Side-chain substitutions in a minibinder for a COQ10 START domain protein

The target is the coenzyme Q-binding protein COQ10 START domain-containing protein from Bacillariophyta.

Target sequence: MILDPSRWNIEHVTEIDAPIDDVWLVLININDWNWNAWTRLDAPSATTGVSGKLRASFDGDGTWTTYDFRFREVDNDKHLIEWGGSVAGGMLFKGRHSMRLEEIKPGTTRLMHVEEFGGLLPAFGAGLPYRKLDRNYRLMNEALKAHVERR

Starting binder sequence: DQEIIEGAQELLKQLAIARKRAIKYFARKLKALRRNGASEEEIEAAKQEKKEIMAEFKSSRKLLLKKIANKRNGIDDGDDDDDFFILMLYKANQ

Modelled complex:
């Protein structure tokens, strides 16, 4: 049994004063994430199974590192976008990064921004800068909120 | 392939850090159980949990060493998803 890797799970829930379709269109316009200082995507489309490039800036300072990535799920009905993977079948490391929208009421959207970790490395706080990622995901939510609310 | 080898070497270091933390965690857990008068069954369950976690560390270390050896010898036995995350974890620790 692996100890509690969920200690490092990231969850940020943010209320956005905009219609859910407006927020979703910004999220699935994945090649135009200029509002996001920490993650940029470059892929042919936001579609389940599609591969592309992910650029990460852990400090949000314009220094980018590029990775290959693949969308694990993009569901327009559920307003869910997700990518992730594992090392050693998840025994060493597993990560699942998702953003999901819910309509609270007309004109108001709830964003659930989550990363769930598994494996020996996150169970003991190794492998990633988890506190930095937690801060970055909160700031991503605030940047998306500001971008969408700006009319 | 050279970045994959370096990434796996970094993950071996991270695995060693995690293992040291696990040893300390179980030492504290067992000490607390004994101090609090836990049953023999509770203590034995914690010892068994430690044994299982240490076996997982051993298995993970073997897999990373095999990945390094295979990459050095030009053997493509790889899970490409492993390589992606190995690189991501490597760059995150630079």
């Amino acid at each position: 049994m692996i100890l509690d890797p969920s200690r490092w799970n990231i969850e940020h829930v943010t209320e956005i004063d905009a219609p859910i379709d407006d927020v979703w269109l910004v999220l699935i316009n994945i090649n135009d994430w200029n509002w996001n200082a920490w993650t940029r995507l470059d892929a042919p489309s936001a579609t389940t199974g599609v591969s592309g490039k992910l650029r990460a800036s852990f400090d949000g300072d314009g220094t980018w590192t590029t990775y290959d990535f693949r969308f694990r799920e993009v569901d327009n009905d559920k307003h869910l976008i997700e990518w992730g993977g594992s090392v050693a079948g998840g025994m060493l490391f597993k990560g699942r990064h998702s953003m999901r929208l819910e309509e609270i009421k007309p004109g108001t959207t709830r964003l659930m921004h989550v990363e769930e970790f598994g494996g020996l490395l996150p169970a003991f706080g190794a492998g990633l800068p988890y506190r930095k990622l937690d801060r970055n995901y909160r700031l991503m939510n605030e940047a998306l909120k500001a971008h969408v609310e700006r009319r | 392939d050279q970045e994959i080898i370096e990434g796996a070497q970094e993950l071996l270091k991270q695995l060693a850090i995690a293992r040291k933390r696990a040893i300390k965690y179980f030492a504290r857990k067992l000490k607390a159980l004994r101090r609090n008068g836990a049953s023999e069954e509770e203590i034995e369950a914690a010892k068994q949990e430690k044994k299982e976690i240490m076996a997982e560390f051993k298995s993970s270390r073997k897999l990373l060493l095999k990945k390094i050896a295979n990459k050095r010898n030009g053997i493509d036995d790889g899970d490409d998803d492993d390589d992606f995350f190995i690189l991501m974890l490597y760059k995150a620790n630079q």

All structures and binding effects are computed rather than measured, with designs compared by a model's score for the interface.

1. Asp81Glu, in the binder's third helix, is superior by the score to the starting design and becomes the baseline. Asp81 only grazes the target's Ser86, whereas Glu81 hydrogen-bonds to both its backbone and its side chain and rests against Gly85. The extra methylene probably gives the same charge a more useful reach. Nearby, binder Leu63 gains contact with target Ala88, while binder Phe85 loses target Ser86 and Val87.

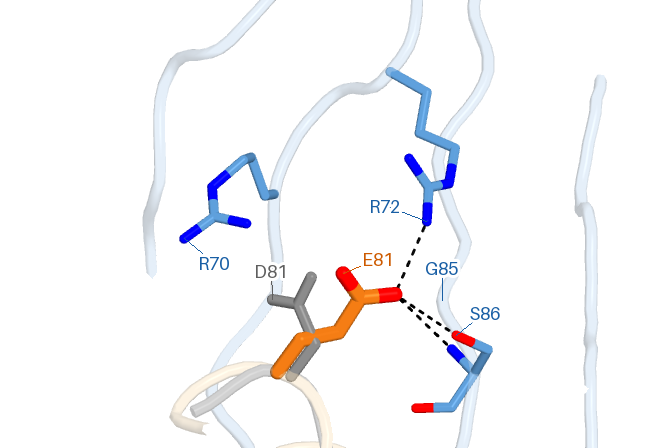
Asp81Glu, with the old side chain in gray, the new one in orange, and target Arg70, Arg72, Gly85 and Ser86 in blue. Only one of the repeated predictions is pictured each time, with dashes for its possible hydrogen bonds; the description keeps to bonds found in a majority of the models.

2. Ala22Val, in the first helix, is far inferior by the score, so alanine stays. Ala22 sits against the target's Phe124, and a branched valine may be too bulky for that spot. The variant has no reliably predicted binding arrangement, however, so crowding is only an inference.

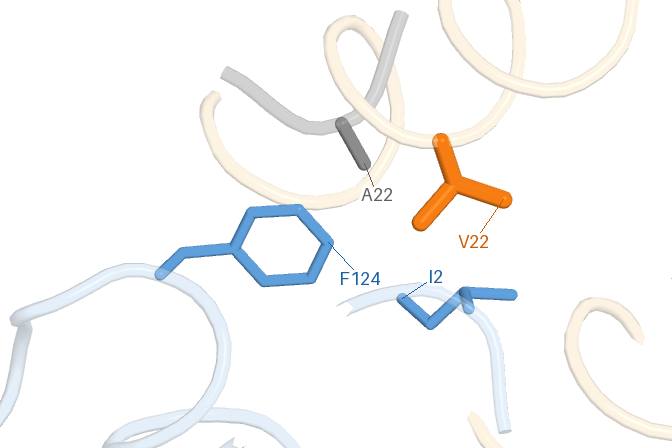
Ala22Val, shown with target Ile2 and Phe124.

3. With Leu63Ile, in the second helix, the score is about level, and the baseline keeps leucine. Both isomers lie against the target's Ala88. This small hydrophobic contact seems indifferent to where the side chain branches.

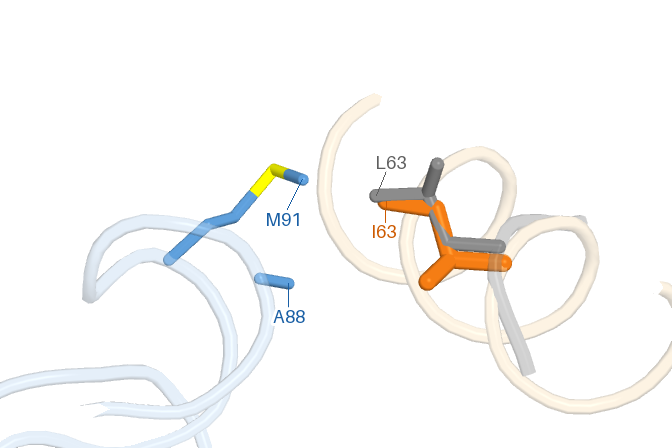
Leu63Ile beside target Ala88 and Met91.

4. Phe84Ser, in the third helix, gives a superior score and is carried forward. The phenylalanine ring leans on the target's Asp68, while serine forms a hydrogen bond to that residue's backbone. A small hydroxyl plausibly suits this polar stretch of strand better than a large nonpolar ring does.

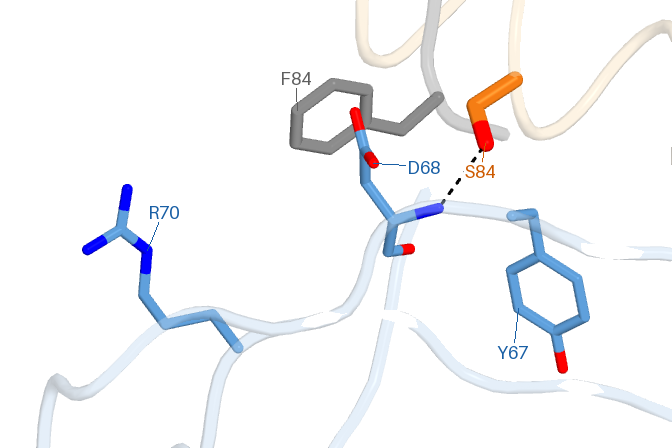
Phe84Ser with target Tyr67, Asp68 and Arg70.

5. The second-helix variant Phe57Trp is inferior by the score and is set aside. Phe57 nestles against the target's Leu120 and Phe124, but tryptophan keeps only a glancing contact with Leu120. Binder Leu15 also loses target Leu121, although binder Ile53 picks up target Leu3. The larger ring apparently fits this hydrophobic patch less well.

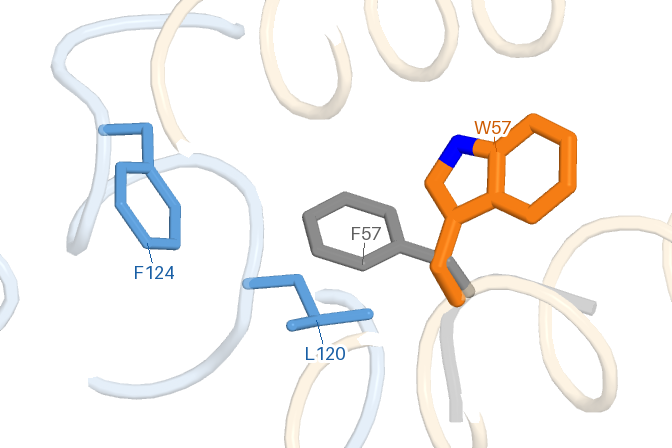
Phe57Trp next to target Leu120 and Phe124.

6. Gln14Lys in the first helix and Ser60Ile in the second are together inferior by the score, and neither is kept. Ile60 settles against the target's Met91, Leu92 and Leu120, which serine hardly reaches. Lys14, though, gives up glutamine's hydrogen bond to the backbone of target Gly127. Contacts from binder Leu15 to target Leu121 and from binder Glu56 to target Leu120 also disappear. These losses may outweigh the new packing, but the two substitutions cannot be judged separately.

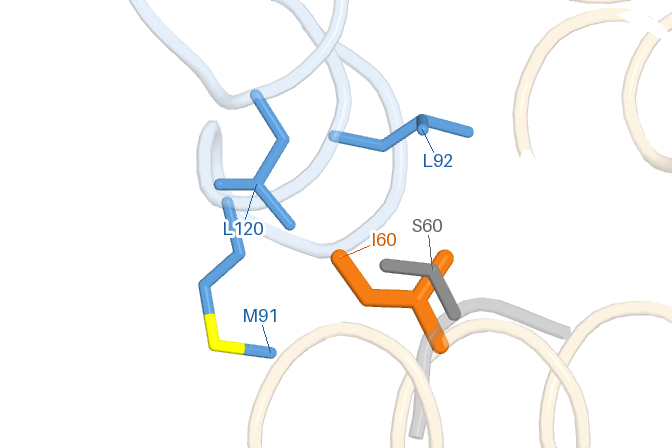
Ser60Ile among target Met91, Leu92 and Leu120.

7. Leu63Tyr leaves the score essentially unchanged, and the baseline stands. From the second helix, tyrosine covers the target's Val87 as well as the Ala88 that leucine already touches. Meanwhile, binder Glu81 loses its hydrogen bonds to target Ser86, so the gain and the loss may cancel.

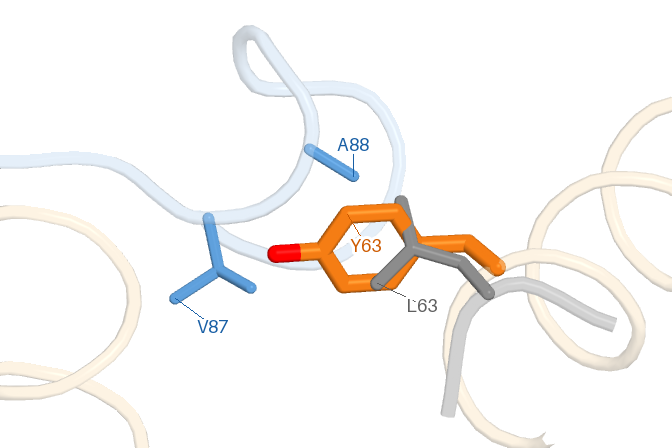
Leu63Tyr alongside target Val87 and Ala88.

8. Ala46Val, in the second helix, makes no appreciable difference to the score and is not adopted. Neither side chain has a lasting contact with the target, which probably explains why the added bulk matters so little.

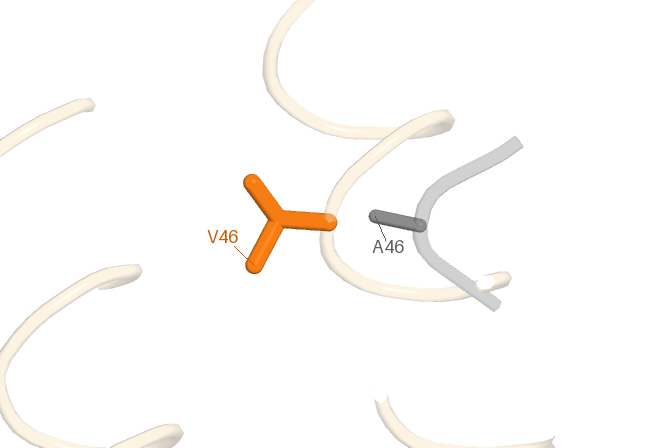
Ala46Val, with no target residue close enough to be drawn.

9. Near the end of the third helix, Lys91Leu scores about the same as the baseline, so lysine remains. Either residue rests on the target's Thr65. Leucine can presumably stand in for the hydrocarbon part of lysine, with the positive charge contributing little.

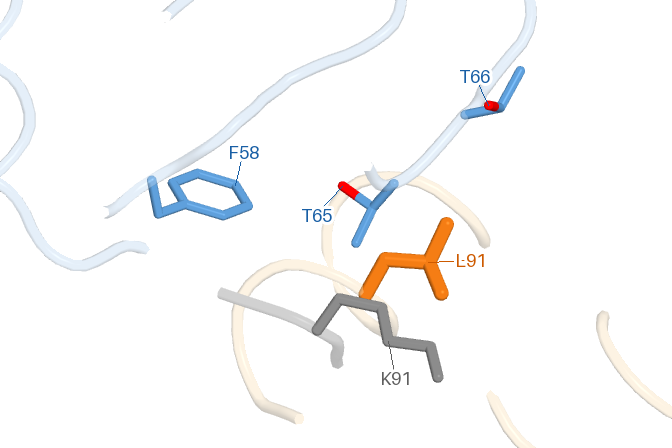
Lys91Leu with target Phe58, Thr65 and Thr66.

10. Phe85Met, also in the third helix, is superior by the score and joins the baseline. Phenylalanine contacts the target's Tyr67, Gly85 and Phe93. Methionine keeps Gly85 and Phe93 and trades Tyr67 for Ser86 and Val87, suggesting that a flexible chain follows this strand better than a rigid ring. Binder Tyr25, Ile53 and Met88 also gain contacts with target Ile2, Leu3 and Leu128, respectively, while binder Leu15 loses target Leu121.

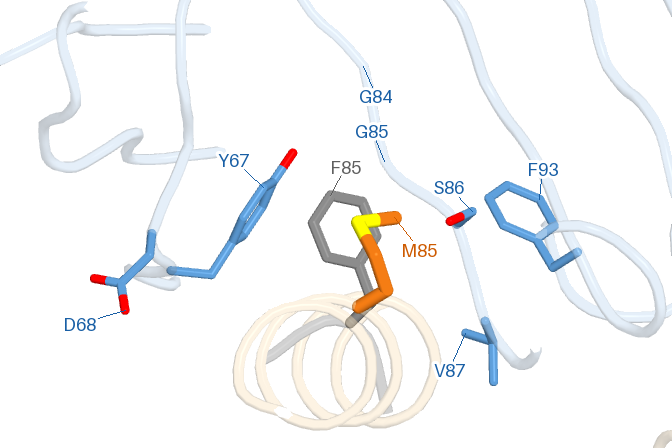
Phe85Met amid target residues including Tyr67, Gly85, Ser86, Val87 and Phe93.

11. By the score, Arg21Phe in the first helix is inferior, and arginine is retained. Arg21 both lies against the target's Phe124 and hydrogen-bonds to the backbone of Phe124 and Gly125. Phenylalanine preserves the packing, but its ring has no hydrogen-bond donor. Neighboring contacts shift as well, including a new one from binder Ala18 to target Phe124, yet they do not appear to make up for the missing bonds.

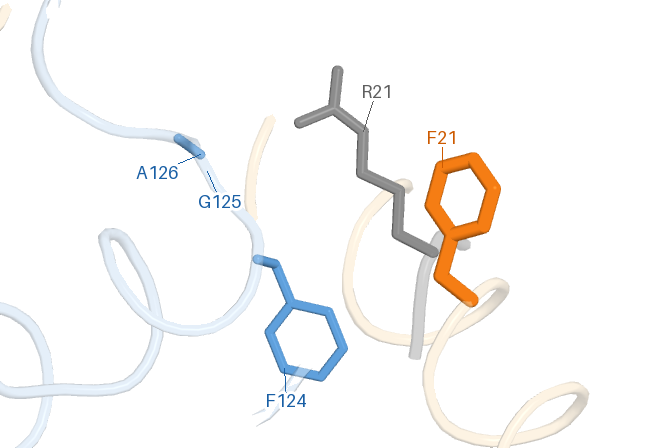
Arg21Phe beside target Phe124, Gly125 and Ala126.

12. Combining Glu81Gly and Asn93Asp, both in the third helix, yields a far inferior score, and the baseline is unchanged. Gly81 cannot make glutamate's side-chain hydrogen bonds to the target's Ser86, and Asp93 loses asparagine's bond to the backbone of target Gly127. Binder Tyr25 also parts from target Ile2. Polar attachments thus vanish at both ends of the helix, and glycine may loosen the helix itself, though each substitution's share is unknown.

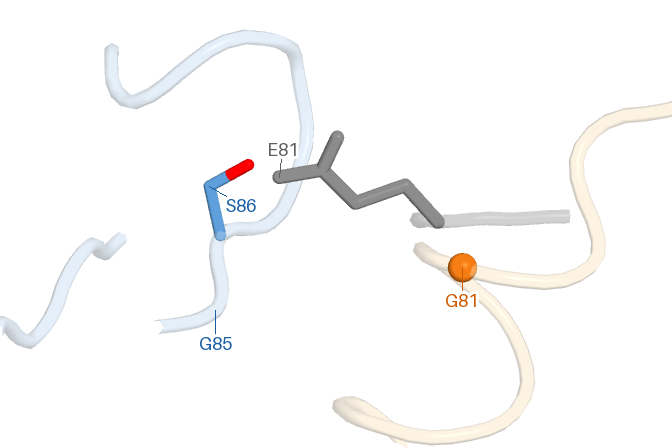
Glu81Gly with target Gly85 and Ser86.

13. Glu10Phe in the first helix, paired with Leu63Tyr in the second, is superior by the score, and both enter the baseline. Glu10 has no stable target contact, and Phe10 merely brushes target Gly127. Tyr63 again adds target Val87 to Ala88. Binder Glu81 again loses its bonds to target Ser86, but now forms a salt bridge with target Arg70. Binder Gln14 and Ile53 gain target Ala126 and Leu120, respectively, and binder Tyr25 loses target Ile2. Leu63Tyr alone is neutral in variant 7, but that baseline lacks Met85, so neither substitution can take sole credit.

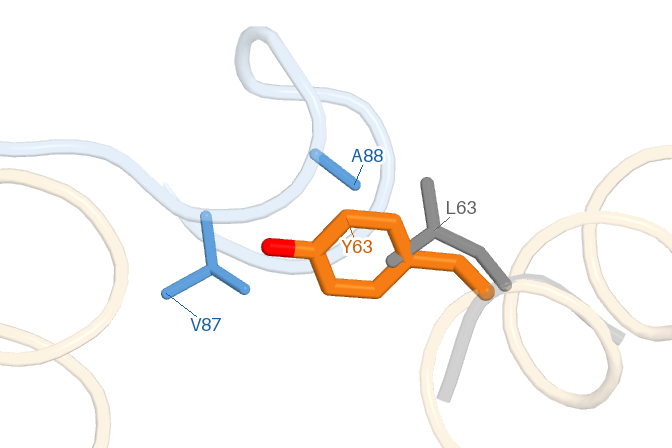
Leu63Tyr in the paired variant, with target Val87 and Ala88.

14. On its own, Asn93Asp is inferior by the score and is dropped. The hydrogen bond from the end of the third helix to the backbone of target Gly127 disappears, and aspartate finds no steady partner. Asparagine's amide can donate a hydrogen bond to a backbone carbonyl and a carboxylate cannot, which likely accounts for the result. A new contact between binder Lys91 and target Thr65 does not compensate.

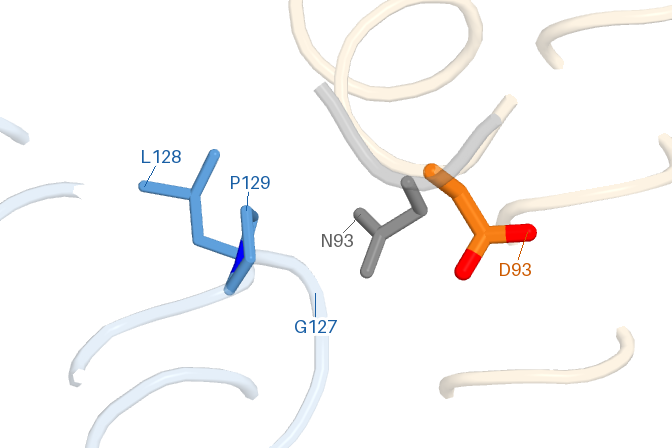
Asn93Asp near target Gly127, Leu128 and Pro129.

15. Met85Phe, which restores the starting residue, receives an inferior score, so methionine stays. The ring touches the target's Tyr67, Gly85 and Val87 but lacks methionine's contacts with Ser86 and Phe93. Around it, target Tyr67 gains binder Ser84 and loses binder Leu87. Methionine is now preferred on two different baselines, which strengthens the idea that its shape suits this surface.

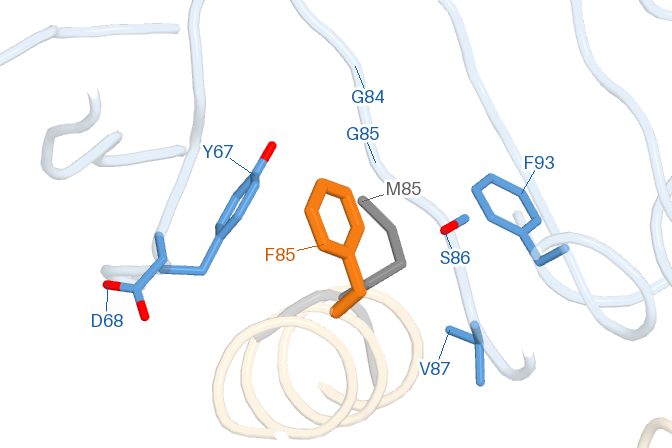
Met85Phe amid target residues including Tyr67, Gly85, Ser86, Val87 and Phe93.

16. The third-helix substitution Leu89Tyr is inferior by the score and is not carried forward. Leucine sits against the target's Phe93 and Leu128. Tyrosine keeps both, adds target Leu121 and Gly127, and hydrogen-bonds to the backbone of Ala126, while binder Phe26 gains target Ile2. These richer contacts do not explain the outcome, though accommodating a larger, more polar side chain may carry a cost.

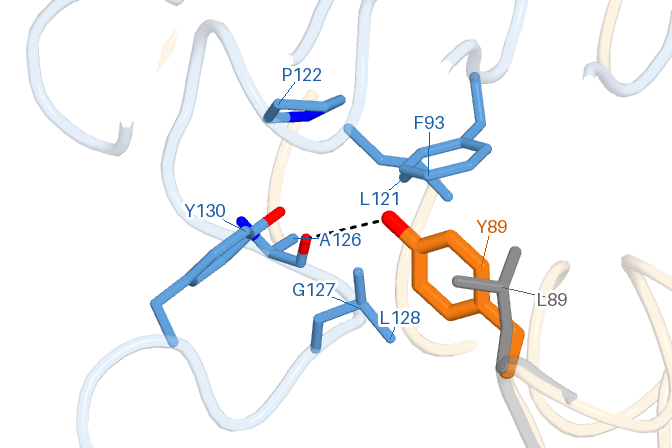
Leu89Tyr with target residues including Phe93, Leu121, Ala126, Gly127 and Leu128.

17. For Gln14Glu, in the first helix, the score holds roughly steady, and glutamine remains in the baseline. Glutamate loses contact with the target's Ala126 but still touches Gly127 and hydrogen-bonds to its backbone. The negative charge seems tolerable in a side chain of similar shape that maintains a bond to this loop.

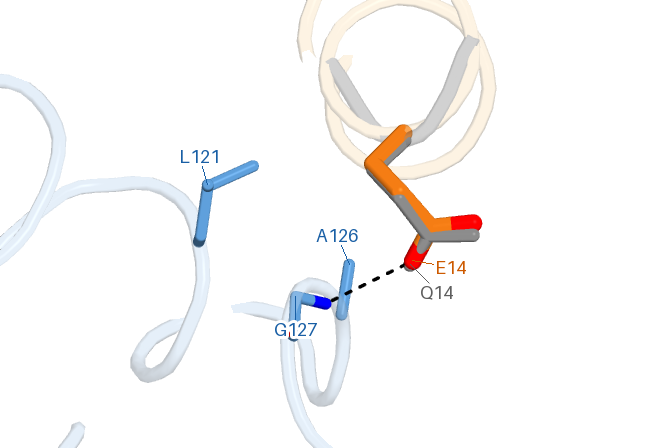
Gln14Glu beside target Leu121, Ala126 and Gly127.

18. At the same position, Gln14Tyr proves inferior by the score and is left out. Like glutamine, tyrosine lies against the target's Ala126 and Gly127, but it makes no hydrogen bond to the Gly127 backbone. That bond survives in the neutral glutamate variant and is absent from the inferior pair containing lysine, so it probably matters more here than packing alone.

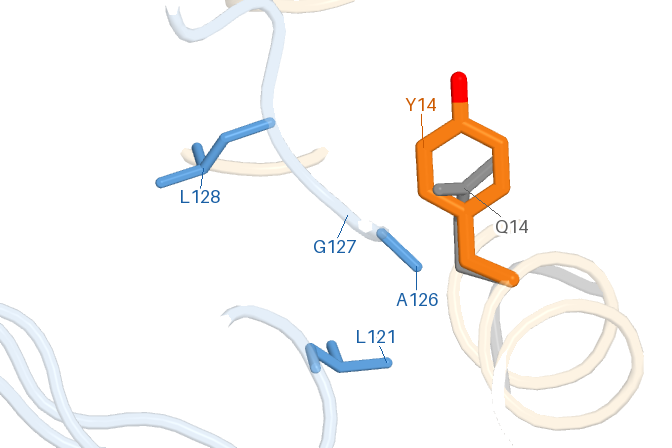
Gln14Tyr with target Leu121, Ala126, Gly127 and Leu128.

The best design overall is variant 13, which carries Glu10Phe, Leu63Tyr, Asp81Glu, Phe84Ser and Phe85Met. It is far superior to the starting design by the score, and its interface is predicted with confidence.

Final binder sequence: DQEIIEGAQFLLKQLAIARKRAIKYFARKLKALRRNGASEEEIEAAKQEKKEIMAEFKSSRKYLLKKIANKRNGIDDGDDEDDSMILMLYKANQ

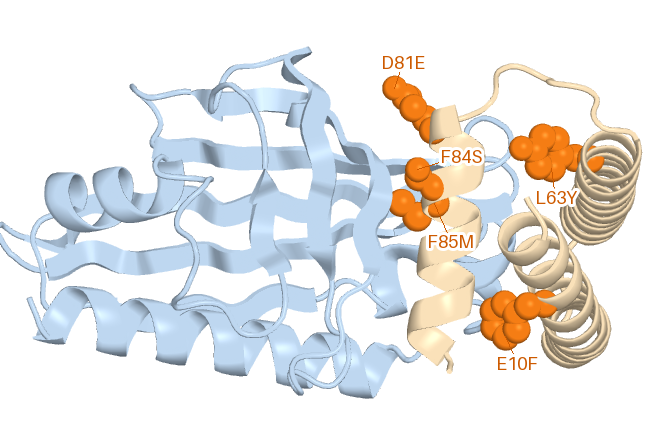
The whole final complex, with the target in pale blue, the binder in pale orange and the side chains that differ from the start as orange spheres.

Against this target, the predictions favor polar side chains that hydrogen-bond to its backbone. Binder Arg21 does this at target Phe124 and Gly125, and binder Asn93 and Gln14 do it at target Gly127, with glutamate an acceptable alternative at position 14. Along the target's strands, they favor a small serine at binder position 84, facing target Asp68, and a glutamate at 81, long enough to reach target Ser86 or Arg70.

The hydrophobic contacts appear to depend on fit. The predictions favor binder Ala22 and Phe57 against target Phe124, a flexible Met85 along target Gly85 to Val87, and binder Leu89 against target Phe93 and Leu128. Binder positions 46, 63 and 91 tolerate the substitutions tried, and Phe10 is supported only in combination with Tyr63. For predicted binding, the changes to avoid are extra bulk at binder positions 22, 57 and 89, phenylalanine at 84 or 85, and side chains that give up the backbone hydrogen bonds made from 14, 21 and 93.